User: Which surface of the bacterial phosphohistidine phosphatase SixA does this 75-residue minibinder cover?

Target: MKVYLVRHGEAASSNENPQRPLTHTGRKDTEKVAEFIGRLCLKVTAIEHSGKLRAQQTADILGASVELEEGVAKADGLTPNDDVEPWIRELSRAERDLMLVGHLPFLGRLASALLTGSQDPTIANFNPSTVLCLERTDEGAWYISWLLSPELLPST

Starting binder: SKEAEKKALKRLIESLERAIKNEKIIFGNNLKLPSGKEFRGLVNEDGTLPFEFEEAKKKAEELIKEFKEELKKLN

In silico complex, binder last:
Amino acid sequence: MKVYLVRHGEAASSNENPQRPLTHTGRKDTEKVAEFIGRLCLKVTAIEHSGKLRAQQTADILGASVELEEGVAKADGLTPNDDVEPWIRELSRAERDLMLVGHLPFLGRLASALLTGSQDPTIANFNPSTVLCLERTDEGAWYISWLLSPELLPST
Amino acid sequence: SKEAEKKALKRLIESLERAIKNEKIIFGNNLKLPSGKEFRGLVNEDGTLPFEFEEAKKKAEELIKEFKEELKKLN
Repeated sequence: MKVYLVRHGEAASSNENPQRPLTHTGRKDTEKVAEFIGRLCLKVTAIEHSGKLRAQQTADILGASVELEEGVAKADGLTPNDDVEPWIRELSRAERDLMLVGHLPFLGRLASALLTGSQDPTIANFNPSTVLCLERTDEGAWYISWLLSPELLPST
Repeated sequence: SKEAEKKALKRLIESLERAIKNEKIIFGNNLKLPSGKEFRGLVNEDGTLPFEFEEAKKKAEELIKEFKEELKKLN
């Protein structure tokens, strides 16, 4: 079972736009990551996001590059400061592959809790548009399958 | 803590060893330990991702060695 933890792309400040959509750079970086993961032929049941515009826009871009069984939807509990425990429980028993689009510090805390049992400190650095693939073994242990950020990819 | 650092190092070593076995090595961000110590990901000198498996494998083996040395210091 695999989960893909995604930090939303670069977003406008509240001063520029109160809804904080993706910037031009944030969209371009996310599209670059989407092109790369499209070559990996990922199959996920669903992409779930926090409901923040920046997370939704990121989810929509990535969803065009993966095979989705159910689609893109908002899920509760993915905002920056939500408690990670509900998602730890959900992912520990999940039998379907999921992509979760969210925010720091939530994603860092969730990743660390799955990998080490402690929410703090984080193991992976989530720059905007970063994708962390975690895999759960049949024994319930988690490991990093791969970790990708857009600055490592050639310009498009 | 020392125990959190050990757990993180062991998990990272296992993750890299699995990536080598599966011939799929995509570890491009800086890796950060609970202590705050950072290790660069598996990148070329120019910061790009190494695309050749044998090149990526060599870098992963070097990083595993560094993590094992760090783990020894904590035991």

Advisor: It covers the target's strand around Y143 to L148, the loops nearby, and helical residues including F36, L115 and L152. The binder meets them mainly with its first helix and the following loop. All structures here are computed, and each change in binding is a model's prediction rather than a measurement.

User: Binder L12 grazes target I123 and I144, K32 hydrogen-bonds backbone to backbone with target I123, and G47 brushes target E151 and L152. Would L12Y, K32W and G47M be expected to raise or lower binding?

Advisor: They are predicted to lower it, so the starting design stays. Y12 hydrogen-bonds to target I123, W32 rests on target N125, and M47 remains peripheral. However, binder positions 32 and 49 lose their backbone bonds to target I123 and L152, which may outweigh the gains.

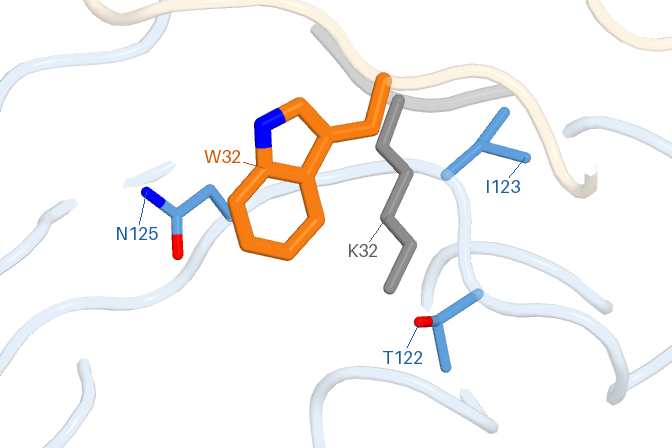
K32W is shown near target T122, I123 and N125, with the old side chain gray, the new one orange and target residues blue. Throughout, dashed lines are the polar contacts of just the one model drawn; a bond that most other predictions lack is treated as absent in the text.

User: Binder R18 lies against target Y143, K24 skims target L40, S145 and W146, and F27 touches target I144 and S145. What's the verdict on R18K, K24I and F27W?

Advisor: Favorable: stronger predicted binding, making this the best design so far. K18 keeps its contact, I24 stays marginal, and W27 hydrogen-bonds to the backbone of target S145, although binder G28 loses its bond to target L147. The new bond may help, but no swap is isolated.

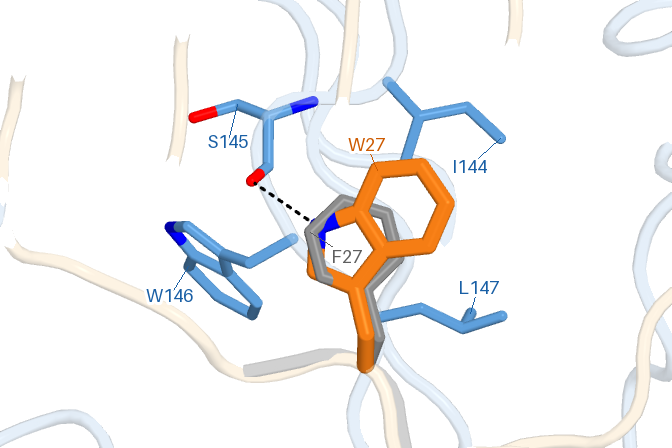
F27W is shown with target I144, S145, W146 and L147.

User: Binder R11 bonds to the backbones of target L115 and W142, S15 to that of target I144, and K32 to that of target I123. Determine whether predicted binding rises after R11F, S15E and K32E.

Advisor: No, predicted binding falls sharply, and the model cannot place the binder reliably. Phenylalanine and charged glutamate cannot donate the side-chain hydrogen bonds that arginine and serine offer, a plausible cause.

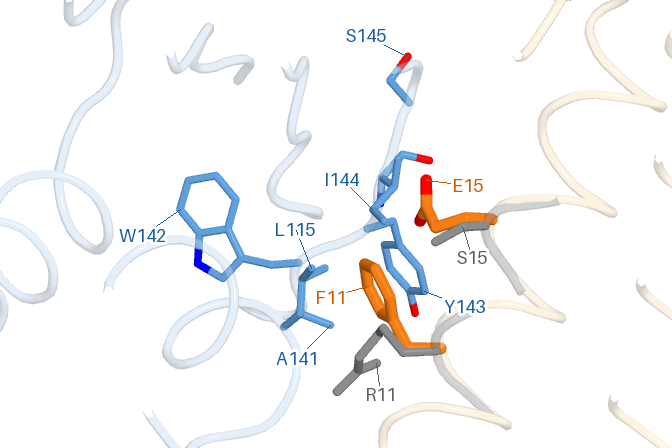
R11F and S15E are overlaid on the earlier pose near target L115, W142 and I144.

User: Binder K7 bonds to the backbone of target T116, while E14 bonds to target Y143, which R11 also touches. Could K7H, R11F and E14D give a tighter modelled hold?

Advisor: No, a far looser predicted hold, with no dependable pose. Phenylalanine again removes arginine's donors, and the shorter histidine and aspartate may not reach their partners.

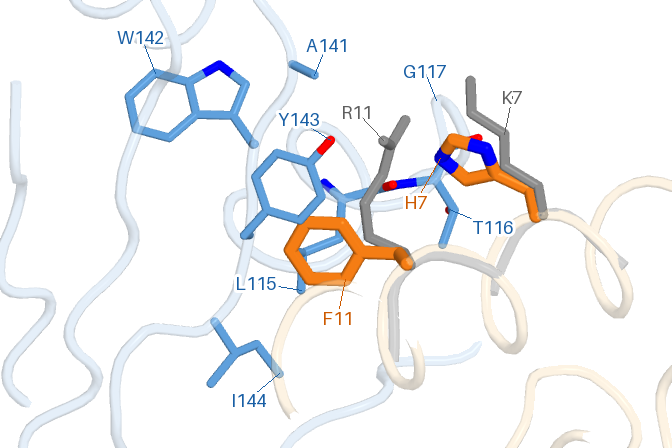
R11F and K7H are overlaid on the earlier pose near target L115, T116 and Y143.

User: Binder N29 bonds to target N125 and S149 and lies against target L147. L12 grazes target I123 and I144, and V43 grazes target L152. Would L12Q, N29W and V43L be expected to raise or lower binding?

Advisor: They are predicted to lower it greatly, and the docking becomes uncertain. Losing N29 is the leading suspect, since a bulky indole is unlikely to reproduce a small amide's bonds.

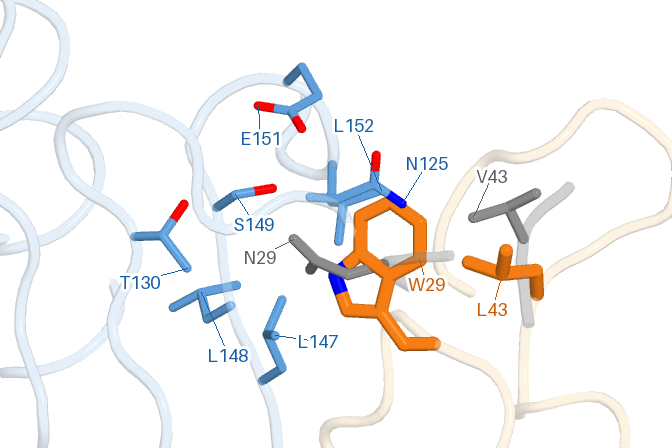
N29W and V43L are shown near target N125, S149 and L152.

User: What's the verdict on L12V, E14N and L31R? Binder L12 and L31 lightly touch target I123, and E14 bonds to target Y143.

Advisor: Unfavorable: much weaker predicted binding, without a trustworthy pose. Asparagine may fall short of the tyrosine, and replacing leucines could disturb the binder's own packing.

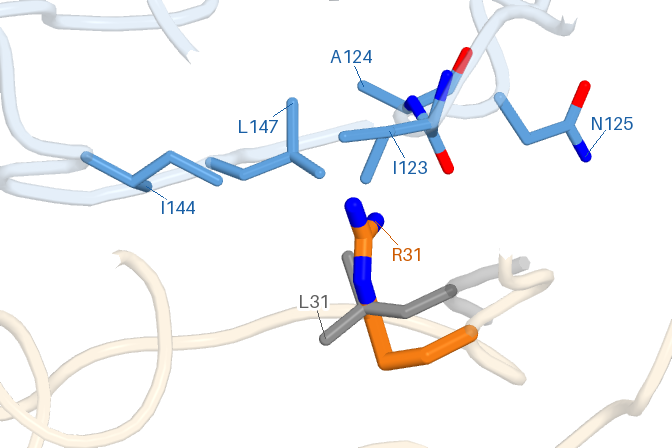
L31R is overlaid on the earlier pose near target I123, N125 and I144.

User: Binder L49 touches target L152 and shares a backbone bond with it, R11 bonds to target L115 and W142, and N29 to target N125 and S149. Determine whether computed binding rises after R11G, N29K and L49Q.

Advisor: No, it is predicted to fall steeply, leaving the placement unresolved. Glycine removes a side chain, lysine changes reach and charge, and glutamine makes a greasy contact polar. Any could be responsible.

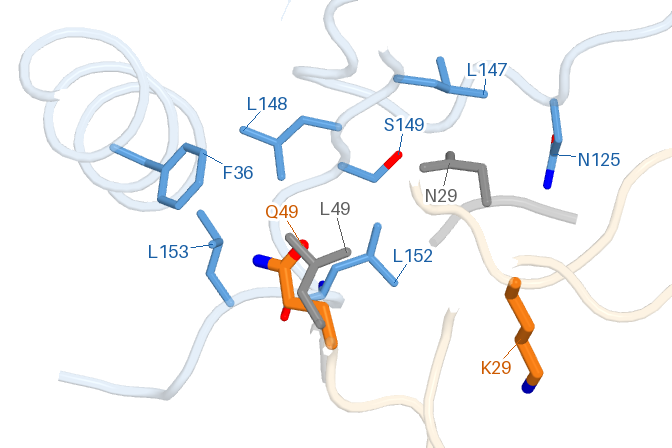
N29K and L49Q are overlaid on the earlier pose near target N125, S149 and L152.

User: Binder S15 bonds to target I144, N29 bonds to target N125 and S149, and N30 brushes target I123 and N125. Could S15I, N29D and N30W tighten the predicted hold?

Advisor: No, the modelled hold is far looser, and no convincing pose emerges. Isoleucine lacks serine's hydroxyl, and aspartate keeps asparagine's shape but loses its donor, so missing hydrogen bonds may be the cause.

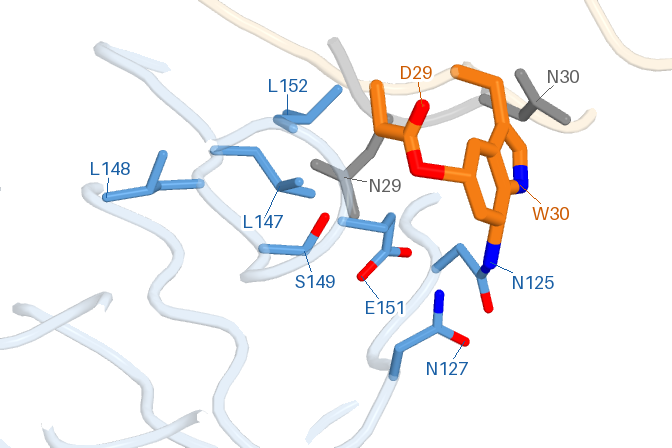
N29D and N30W are shown near target N125, L147 and S149.

User: Binder K7 bonds to target T116, R11 bonds to target L115 and W142, and K18 touches target Y143. Would K7R, R11E and K18Q be predicted to raise or lower binding?

Advisor: They are expected to lower it markedly. R7 only skims the target, E11 touches target L115 without the backbone bonds, and Q18 stays on target Y143 while binder E14 loses its packing there. New contacts from binder A4, N22 and F51 apparently cannot make up for those losses.

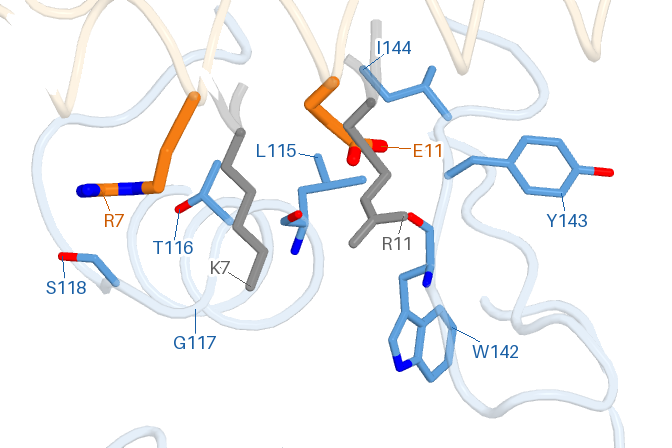
R11E and K7R are shown near target L115, T116 and W142.

User: Binder I24 skims target S145 and W146, while K7 and R11 bond to the backbone around target L115 and T116. What's the verdict on K7E, R11I and I24Y?

Advisor: Unfavorable: far weaker predicted binding, with an uncertain pose. Backbone carbonyls suit positively charged donors, and this variant strips those donors from positions 7 and 11, which probably matters.

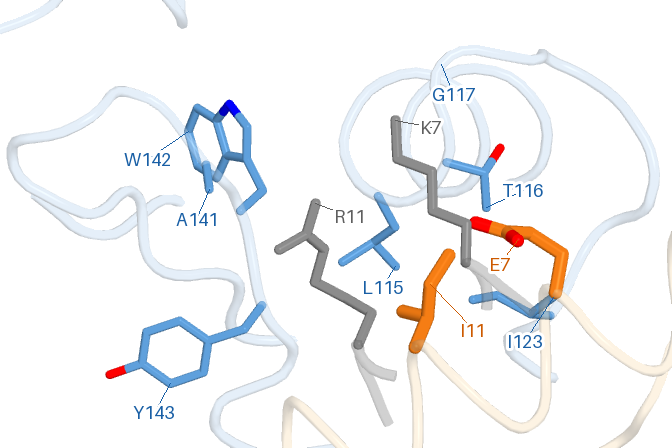
R11I and K7E are shown near target L115, T116 and Y143.

User: Binder E14 bonds to target Y143, L31 grazes target I123, and P34 rests on target P121. Determine whether modelled binding rises after E14Q, L31I and P34I.

Advisor: No, predicted binding drops a long way. I31 and I34 keep the old contacts, but Q14 makes no lasting one. That points to the lost carboxylate, though removing proline could also loosen the binder's loop.

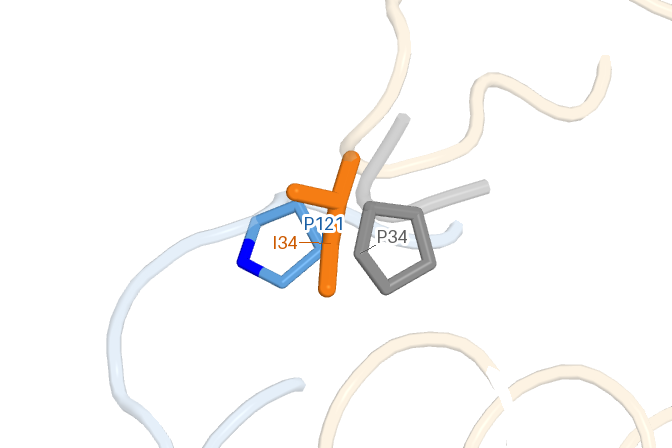
P34I is shown with target P121.

User: Binder E14, S15 and N29 bond to target Y143, I144 and S149, respectively. Could E14Y, S15Y and N29W give a tighter computed hold?

Advisor: No, a much looser one is predicted, with no reliable placement. Large rings probably crowd sites where smaller polar groups fit.

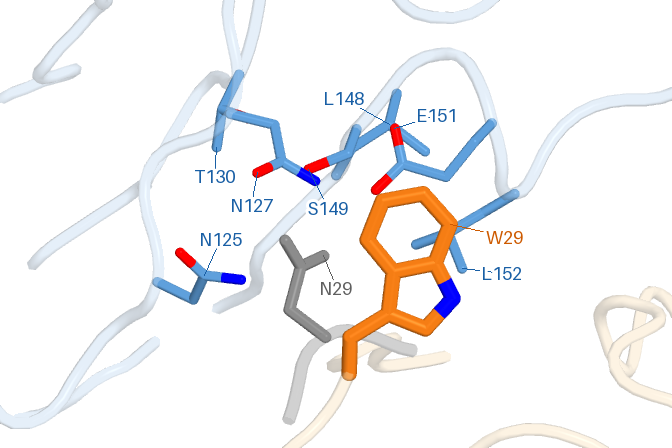
N29W is overlaid on the earlier pose near target N125, L148 and S149.

User: Binder A8 brushes target T116 and I123, R11 bonds to target L115 and W142, and I26 nestles against target F36, L40, W146 and L148. Would A8W, R11Y and I26A be expected to raise or lower binding?

Advisor: They are predicted to lower it severely, and the pose is doubtful. Alanine would leave that hydrophobic patch largely uncovered, though losing arginine or adding tryptophan's bulk could matter as much.

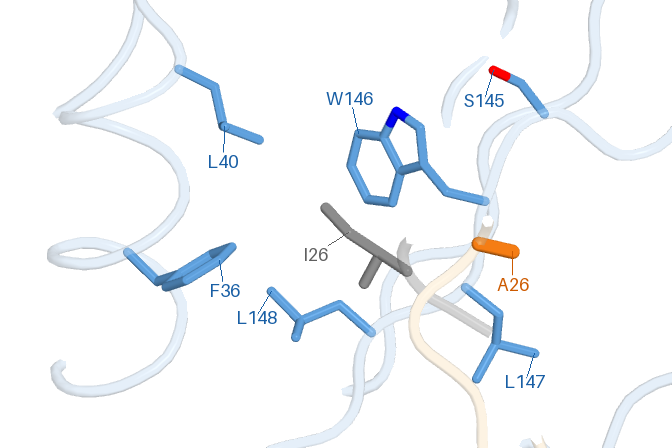
I26A is shown with target F36, L40, W146 and L148.

User: Binder E14 and K18 both meet target Y143, and N29 bonds to target N125 and S149. What's the verdict on E14K, K18F and N29A?

Advisor: Unfavorable: much weaker predicted binding, and no settled pose. The charge reversal beside the tyrosine and the loss of the amide are both plausible causes.

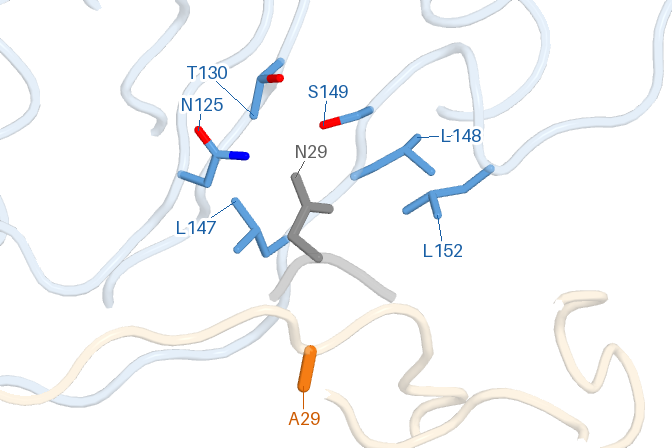
N29A is overlaid on the earlier pose near target N125, L147 and S149.

User: Binder N29 bonds to target N125 and S149, L31 grazes target I123, and P34 rests on target P121. Determine whether predicted binding rises after N29Q, L31K and P34K.

Advisor: No, it falls heavily in the prediction, and the docking is unreliable. Glutamine may carry the amide too far, while the lysines put charge at nonpolar contacts.

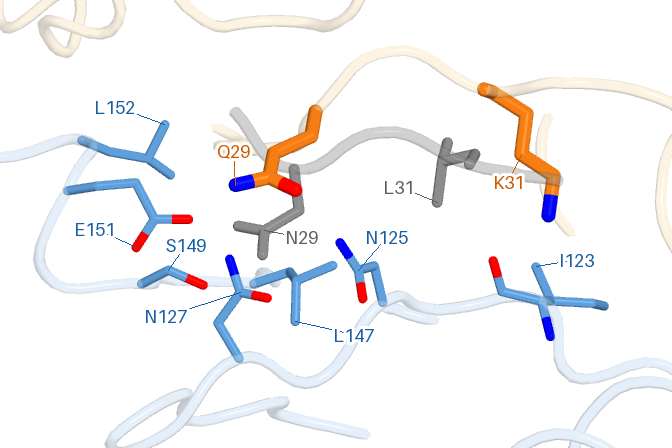
N29Q and L31K are overlaid on the earlier pose near target I123, N125 and S149.

User: Binder K18 touches target Y143, I26 covers target F36, L40, W146 and L148, and W27 touches target I144 and bonds to target S145. Could K18R, I26L and W27F tighten the modelled hold?

Advisor: Yes, a tighter hold is predicted, so this becomes the best design so far. R18 stays on target Y143. L26 touches target F36 and W146 and keeps the backbone bond to target L147. F27 lies along target I144 to L147, and binder F51 reaches target F36, though R11 loses its bond to target W142. Better nonpolar fit may explain the gain, which also suggests that tryptophan's hydrogen bond is dispensable.

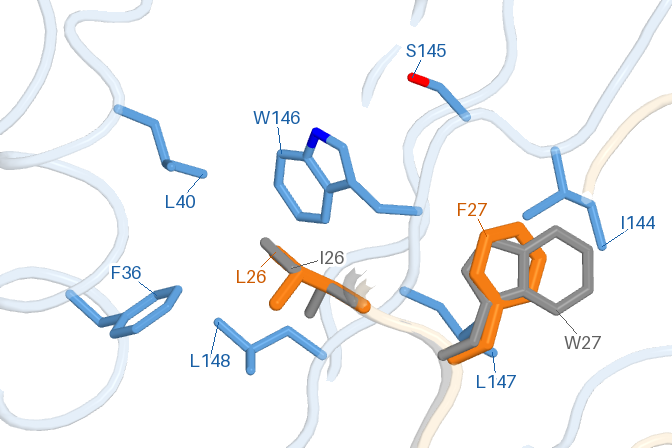
I26L and W27F are shown with target F36, L40 and I144 to L148.

User: Which design is best overall?

Advisor: This latest variant, predicted to bind far better than the start, with a confidently modelled interface. Positions 18 and 27 have reverted, so only K24I and I26L remain, and neither is tested alone.

Final binder: SKEAEKKALKRLIESLERAIKNEIILFGNNLKLPSGKEFRGLVNEDGTLPFEFEEAKKKAEELIKEFKEELKKLN

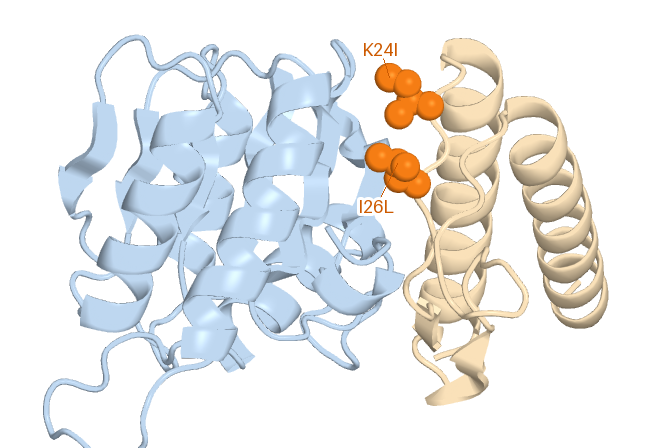
The whole final complex is shown with the target pale blue, the binder pale orange and the side chains that differ from the start as orange spheres.

User: What does this target want from a binder?

Advisor: The predictions favor a helix with long, positive side chains at 7 and 11 facing target T116 and L115, glutamate at 14 and arginine or lysine at 18 against target Y143, and a small hydroxyl at 15 for the backbone of target I144.

In the following loop, they favor a hydrophobic residue at 24, leucine or isoleucine at 26 over target F36 and W146, an aromatic at 27 along the target strand, and asparagine at 29 for target S149. Binder L49 and F51 add nonpolar contacts, and backbone bonds join binder 26, 32 and 49 to target L147, I123 and L152.

They disfavor replacing binder R11, E14, S15 or N29, whether with bulky rings or close chemical relatives. Every variant that does so fares far worse, although the swaps always come in groups, so each position's share remains an inference.